# Fitting a helical minibinder to a bacterial cupin

A phenylalanine on one strand of this bacterial cupin offers its ring to an approaching protein, amid a patch rich in valine and isoleucine. The binder facing it is a 73-residue miniprotein. Everything said here about binding, structures and outcomes alike, comes from computer prediction rather than measurement.

Target: MSESLLAPIKGAEHREVGGVAVDVVPVGNCRIKREIYPVGFRWSKNMKPQVGTDFCMHAHVGFLAQGEIHMEFADGCVQEYRAPQVLSIEPGHDGWVVGNEPAVVIEVDFGSDTCEWLGMTPHSH

Starting binder: MLTEKEEMELLKRQFAKNIEKVVKIGIKKKNATLEELLDLLKEFVKILGIDDDPDFVKFSEEAVRKFYKKYKN

Predicted starting complex, target first:
Amino acid sequence: MSESLLAPIKGAEHREVGGVAVDVVPVGNCRIKREIYPVGFRWSKNMKPQVGTDFCMHAHVGFLAQGEIHMEFADGCVQEYRAPQVLSIEPGHDGWVVGNEPAVVIEVDFGSDTCEWLGMTPHSH
Amino acid sequence: MLTEKEEMELLKRQFAKNIEKVVKIGIKKKNATLEELLDLLKEFVKILGIDDDPDFVKFSEEAVRKFYKKYKN
């Protein structure tokens, strides 16, 4: 696909968290995030020790640009996402990279109130 | 079982649903102007690497304008 998916983003604030390369691009009062999840990444293995919650409590509104991610929600439901795919994912999940290439997610972020403002609730039965 | 054209149309419809969410919140919670929301889209498609697909870009810009009109008024 596009080599630009992995290229440095000019003007982005770059972070590395749990092996994930995160670039944050402010645009007005909103933020765009690019997350590059490495092969073998699993949130409950690589991120949970630092975050401390039982599940990832972030909503994801964006796009899976490369790779494949499987998610397991708190109720045991599993969903599979394969690029290219639009993402609208509820909080309350574990997630992991499938296959032999990194997963690249591009999403819009409104800060700590993103779930509430999107009207999303944790996935449940 | 979807054709390539059907897959693209589905992707566009799903993307527009996310555009609606972002535009609504941008207006209601961040006081975003149309110019700011179009700039956000422009940067998003550039980072995504699809800014060279004129049909997708045009569709997306039209969606931003449509939802801006819907939620600004």

That ring is the target's Phe63. Binder helix 1 runs past it and on toward the target's Phe110 and Trp117, while helix 2 lies against the target's Val25, Val27, Ile32 and Ile106. Each variant is compared with the baseline, the best design up to that point.

## Lys30Glu and Glu43Lys

What happens when a charge is reversed on each helix? The pair is predicted to be harmless, with no real gain. Like the lysine before it, binder Glu30 rests against the target's Asn29 and Trp117, and it adds a hydrogen bond to Asn29. Binder Lys43 keeps the target's Val27 but lets go of Val25 and Ile32. Either neither charge matters much or the effects cancel, and the baseline stands.

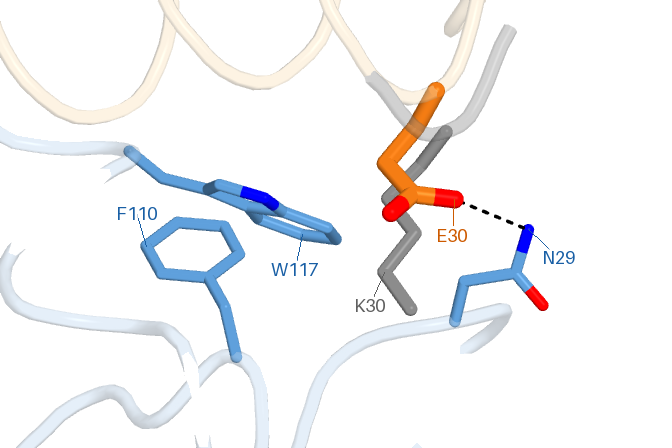
Lys30Glu beside target Asn29, Phe110 and Trp117, with the old side chain gray, the new one orange and the target's residues blue. Throughout, dashed lines are the polar contacts of just the one model drawn; the text goes by what most predictions agree on, which may be fewer bonds.

## Lys21Ala and Val22Ile

Can helix 1 shorten one side chain and enlarge the next? This variant is computed to be strongly unfavorable and is dropped. Binder Lys21 had hydrogen-bonded to the target's Ser88 and leaned on Leu118, whereas alanine only grazes Val61. Binder Ile22 meets the target's Val108 and Phe110, just as valine did. Losing the lysine's reach is a plausible cause, though the extra bulk at 22 could contribute.

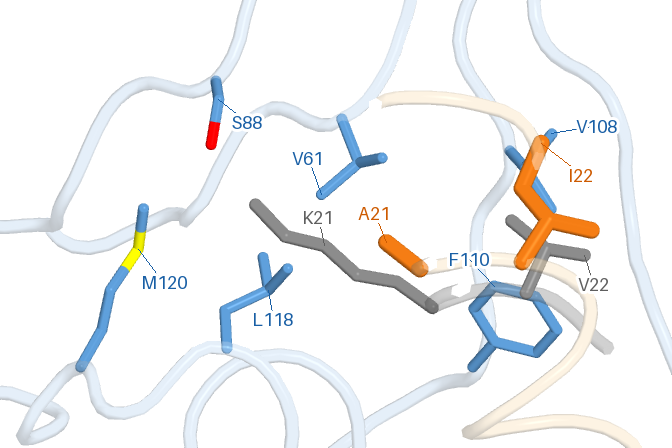
Lys21Ala and Val22Ile near target Val61, Ser88, Val108, Phe110 and Leu118.

## Phe15Leu

Will leucine do in place of the ring at binder position 15? The swap is predicted to be harmful, so phenylalanine stays. The ring lay against the target's Phe63 and Val86, but leucine merely brushes Val86, and binder Leu11 loses Phe63 as well. Being hydrophobic is apparently not enough: this spot seems to need the length and broad face of phenylalanine.

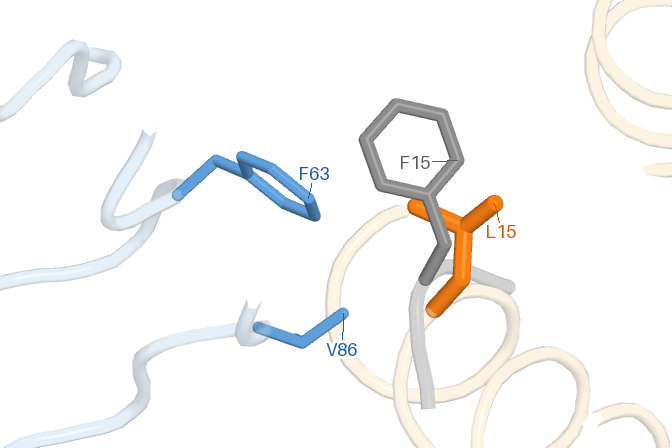
Phe15Leu with target Phe63 and Val86.

## Phe44Trp and Ile47Leu

How does helix 2 fare with a bigger ring and a differently branched neighbor? Together they are predicted to be very harmful, and neither is kept. Binder Trp44 gains a hydrogen bond to the backbone of the target's Ile106, but gives up phenylalanine's packing against Ile32, Phe63, Ile106 and Glu107. Binder Leu47 trades the target's Val25 for Ile9. Tryptophan may be too large to settle here, although its effect cannot be separated from the leucine's.

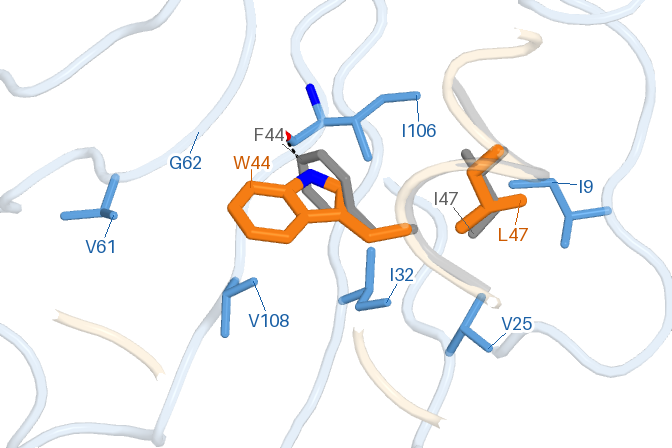
Phe44Trp and Ile47Leu among target Ile9, Val25, Ile32, Gly62, Ile106 and Val108.

## Gln14Thr and Lys29Arg

What comes of a shorter polar residue at 14 and a different positive one at 29? The combination is computed to be favorable and becomes the baseline. Binder Gln14 touched the target's Val86, while Thr14 sits against Phe63, Pro84 and Gln85. Binder Arg29 lies on the target's Trp117, as lysine did.

Other contacts shift too. Binder Leu10 reaches the target's Pro84, binder Asn18 moves from Val61 and Gly62 to Phe63, and binder Lys30 hydrogen-bonds to the backbone of Phe110. The gain may reflect a reseating of helix 1, and neither swap can claim it alone.

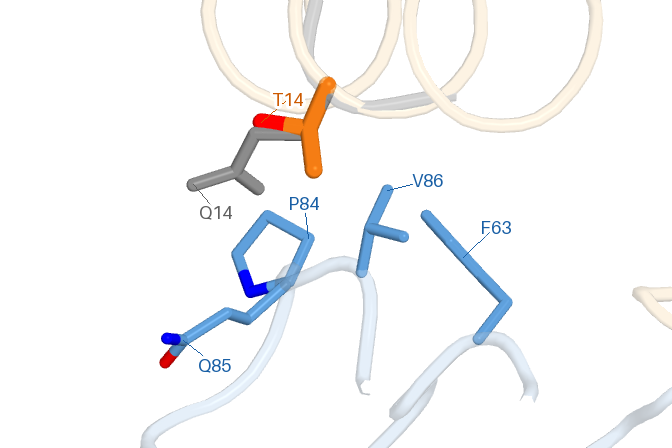
Gln14Thr near target Phe63, Pro84, Gln85 and Val86, with the old binder overlaid on the new pose.

## Leu10Gln and Phe15His

Can the early turns of helix 1 become more polar? A strongly unfavorable result is computed, and the baseline is unchanged. Binder Gln10 finds no lasting partner where leucine had the target's Pro84. Binder His15 leaves the target's Phe63 and scarcely reaches Val86, while Thr14 slips from its previous partners onto Val86. Both replacements for Phe15 have lost Phe63, which suggests that a large nonpolar ring matters, though Gln10 may share the blame here.

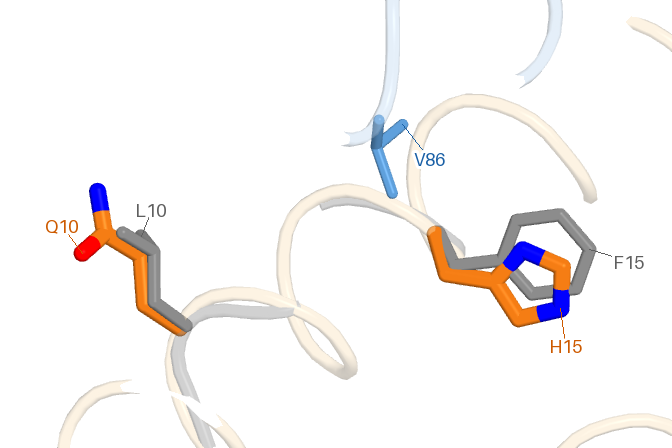
Leu10Gln and Phe15His with target Val86, the old binder overlaid on the new pose.

## Asn18Leu and Lys30Tyr

What if two polar residues on helix 1 become more hydrophobic? The prediction is that this is very harmful, so the variant is set aside. Binder Leu18 keeps the target's Phe63 and adds Gly62 and Val86. Binder Tyr30 stays against the target's Phe110 but lacks lysine's hydrogen bond to its backbone. Between them, binder Val22 loses the target's Val108 and Phe110, so leucine's added contacts may come with a poorer fit farther along the helix.

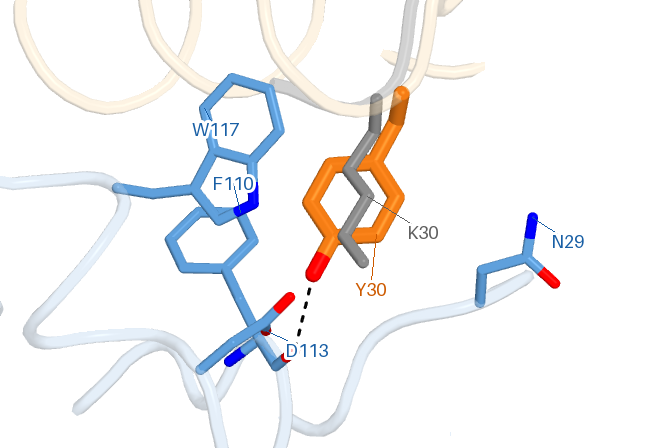
Lys30Tyr with target Asn29, Phe110, Asp113 and Trp117.

## Phe44His

How does a smaller, more polar ring do on helix 2? It is computed to be neutral, and the baseline keeps Phe44. Histidine holds on to the target's Phe63 and Ile106 while losing Ile32 and Val108. The contacts do not explain why that loss costs so little.

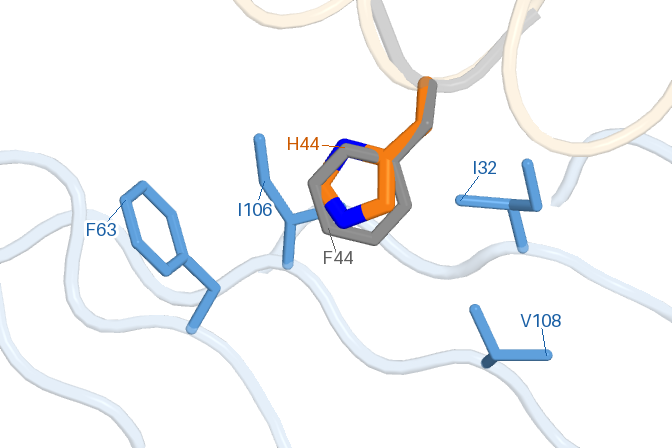
Phe44His among target Ile32, Phe63, Ile106 and Val108.

## Asn18Phe

What does an aromatic ring do at binder position 18? This swap is predicted to be helpful and joins the baseline. Asparagine touched only the target's Phe63, but phenylalanine spreads across Val61, Gly62 and Phe63. Binder Val22 and Ile25 also reach the target's Val61, at the expense of contacts with Val108, Trp117 and Leu118. Glycine has no side chain, so Gly62 probably leaves a patch that a flat ring covers better than asparagine or branched leucine can.

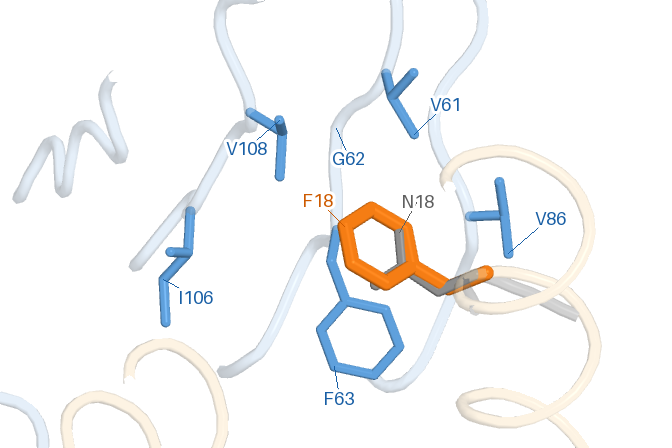
Asn18Phe beside target Val61, Gly62, Phe63 and Val86.

## Lys30Tyr and Phe44His

With Phe18 in place, what do tyrosine at 30 and histidine at 44 do together? They are predicted to be harmless but bring no advantage, and are not adopted. Binder Tyr30 still meets the target's Phe110, replacing the hydrogen bond to its backbone with one to Asp113. Binder His44 loses the target's Ile32 and Val108 but hydrogen-bonds to the Ile106 backbone. The new contacts may roughly offset the lost ones.

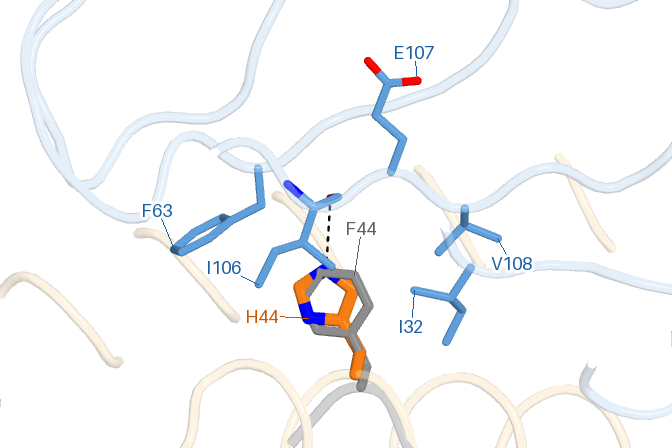
Phe44His with target Ile32, Phe63, Ile106, Glu107 and Val108.

## Glu43Thr

Does binder position 43 need its long, acidic side chain? Threonine is computed to be neutral, leaving the baseline as it is. It keeps glutamate's contacts with the target's Val27 and Ile32 and loses Val25. With lysine also tolerated in an earlier pair, this position appears to depend little on charge.

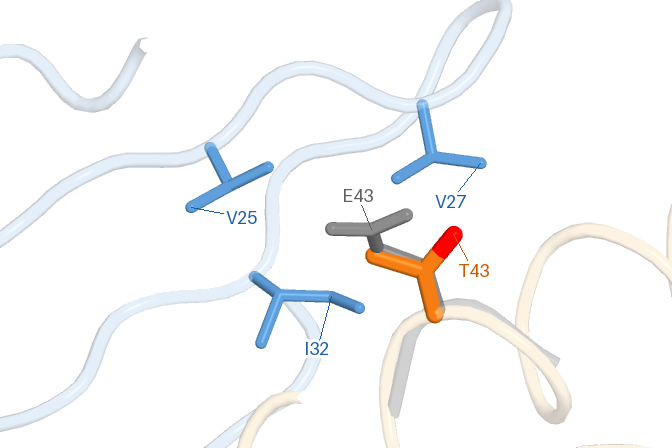
Glu43Thr against target Val25, Val27 and Ile32.

## Lys30Tyr

What does tyrosine at 30 do by itself? Alone it is predicted to be harmless, though no improvement, so lysine remains. The ring lies against the target's Phe110 without the backbone hydrogen bond, which therefore seems dispensable. This points toward Leu18 as the trouble in the Asn18Leu and Lys30Tyr variant, although the baseline has changed since then.

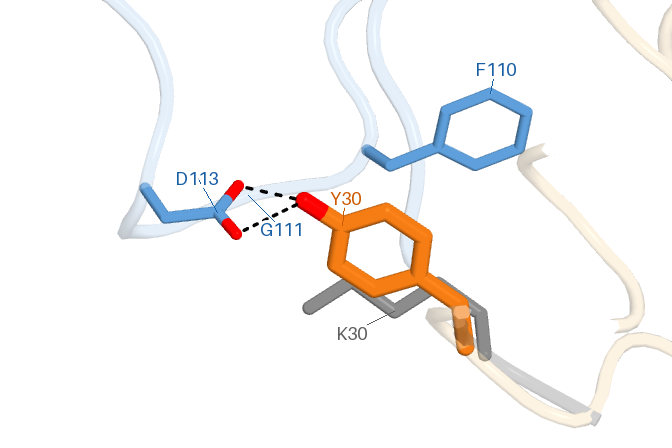
Lys30Tyr near target Phe110, Gly111 and Asp113.

## Phe44His alongside Phe18

How does histidine at 44 fare as the only swap in this baseline? The computed effect is neutral, and Phe44 is retained. Histidine touches the target's Ile32, Phe63 and Ile106, loses Val108 and hydrogen-bonds to the Ile106 backbone. Tryptophan made a hydrogen bond to that same backbone in a variant that did badly, so ring size may matter more than the bond.

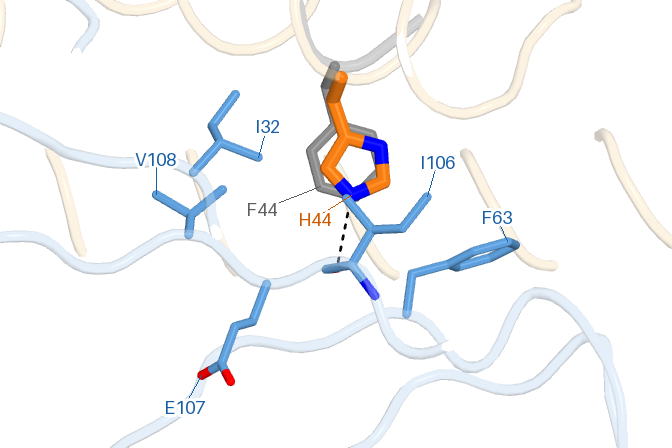
Phe44His beside target Ile32, Phe63, Ile106, Glu107 and Val108.

## Phe18Lys

Can a long, charged side chain take over at binder position 18? Lysine is predicted to be very harmful and is rejected. The ring had covered the target's Val61, Gly62 and Phe63, but this variant yields no reliable bound arrangement from which to read contacts. A likely reason is that it removes the ring while pushing a charge against a nonpolar surface.

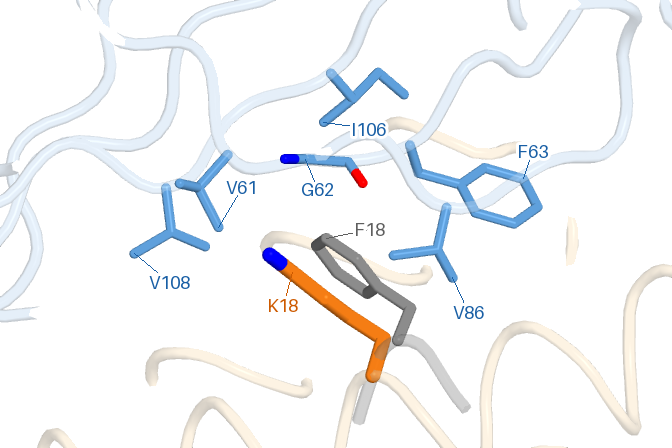
Phe18Lys with target Val61, Gly62, Phe63 and Val86.

## Phe18Leu and Lys21Ile

What about branched hydrophobic residues at both 18 and 21? This pair is computed to be strongly unfavorable and goes no further. Binder Leu18 keeps the target's Gly62 and Phe63 but misses Val61. Binder Ile21 only skims Val61, Val86 and Leu118, where lysine had rested on Val61. Binder Val22 and Ile25 lose Val61 too, suggesting that this stretch of helix has loosened. Either swap could be responsible.

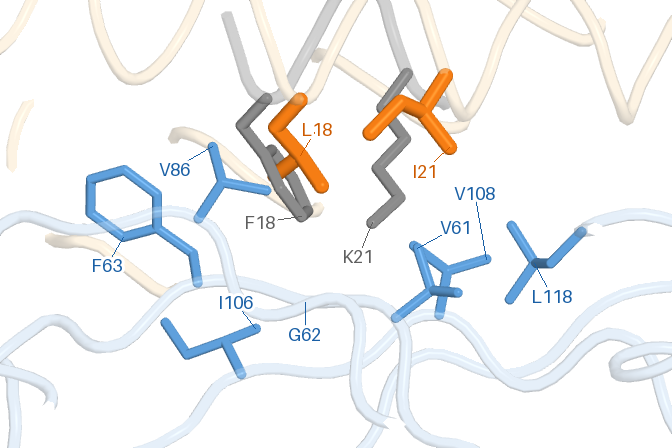
Phe18Leu and Lys21Ile near target Val61, Gly62, Phe63, Val86 and Leu118.

## Thr14Gln

What happens if binder position 14 returns to glutamine? The reversal is predicted to be harmless, without a gain, and Thr14 stays. Glutamine now meets the same target residues as threonine, Phe63, Pro84 and Gln85, and adds a hydrogen bond to the Val86 backbone. Threonine thus seems unnecessary once Arg29 and Phe18 are present, and the source of the earlier paired gain remains unsettled.

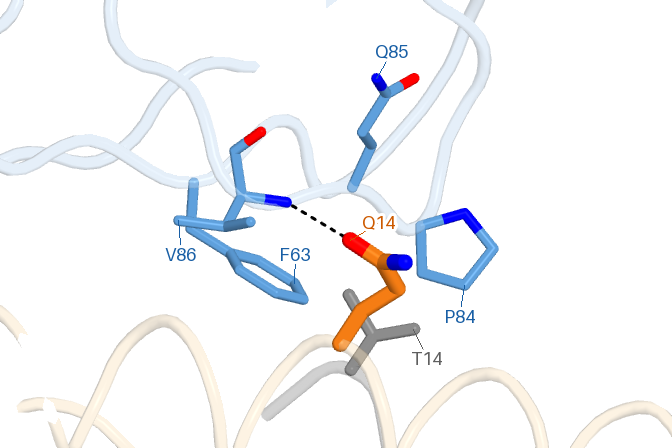
Thr14Gln with target Phe63, Pro84, Gln85 and Val86.

## The resulting design

The best design carries Gln14Thr, Asn18Phe and Lys29Arg. It is computed to be far more favorable than the starting binder, and its interface is predicted with confidence.

Its sequence: MLTEKEEMELLKRTFAKFIEKVVKIGIKRKNATLEELLDLLKEFVKILGIDDDPDFVKFSEEAVRKFYKKYKN

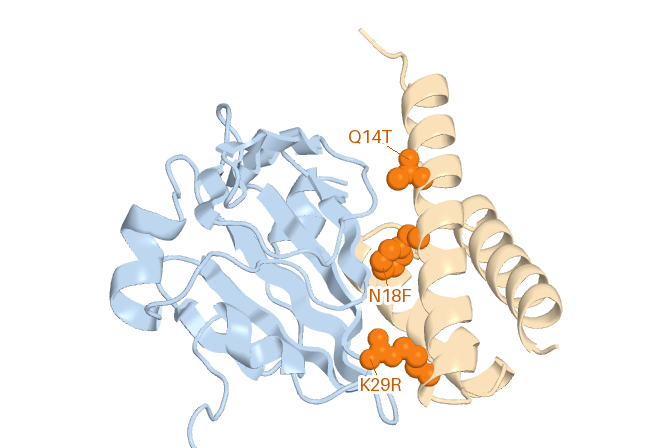
The whole complex, with the target pale blue, the binder pale orange and the side chains that differ from the start shown as orange spheres.

## What this target wants

The predictions favor nonpolar packing around the target's Phe63, supplied by both helices. On helix 1, they favor phenylalanine at binder position 15, against that ring, and at 18, across the target's Val61, Gly62 and Phe63. Binder Leu10, Leu11, Val22 and Ile25 extend the contact from the target's Pro84 to Phe110. Lysine is the safer choice at 21, though it was only replaced in paired swaps.

On helix 2, the models favor a medium-sized ring at 44, either phenylalanine or histidine. Around it, binder Leu40, Ile47 and Leu48 cover target residues including Val27, Ile32 and Ile106, though 40 and 48 were never varied. There is more freedom at 14 (threonine or glutamine), 30 (lysine or tyrosine) and 43 (glutamate or threonine).

The predictions argue against leucine at 15 and lysine at 18. With less certainty, because the swaps came in pairs, they also discourage leucine at 18, polar residues at 10 and 15, and tryptophan at 44 together with leucine at 47. Across these models, rings that fit the target's nonpolar surface appear to count for more than extra hydrogen bonds.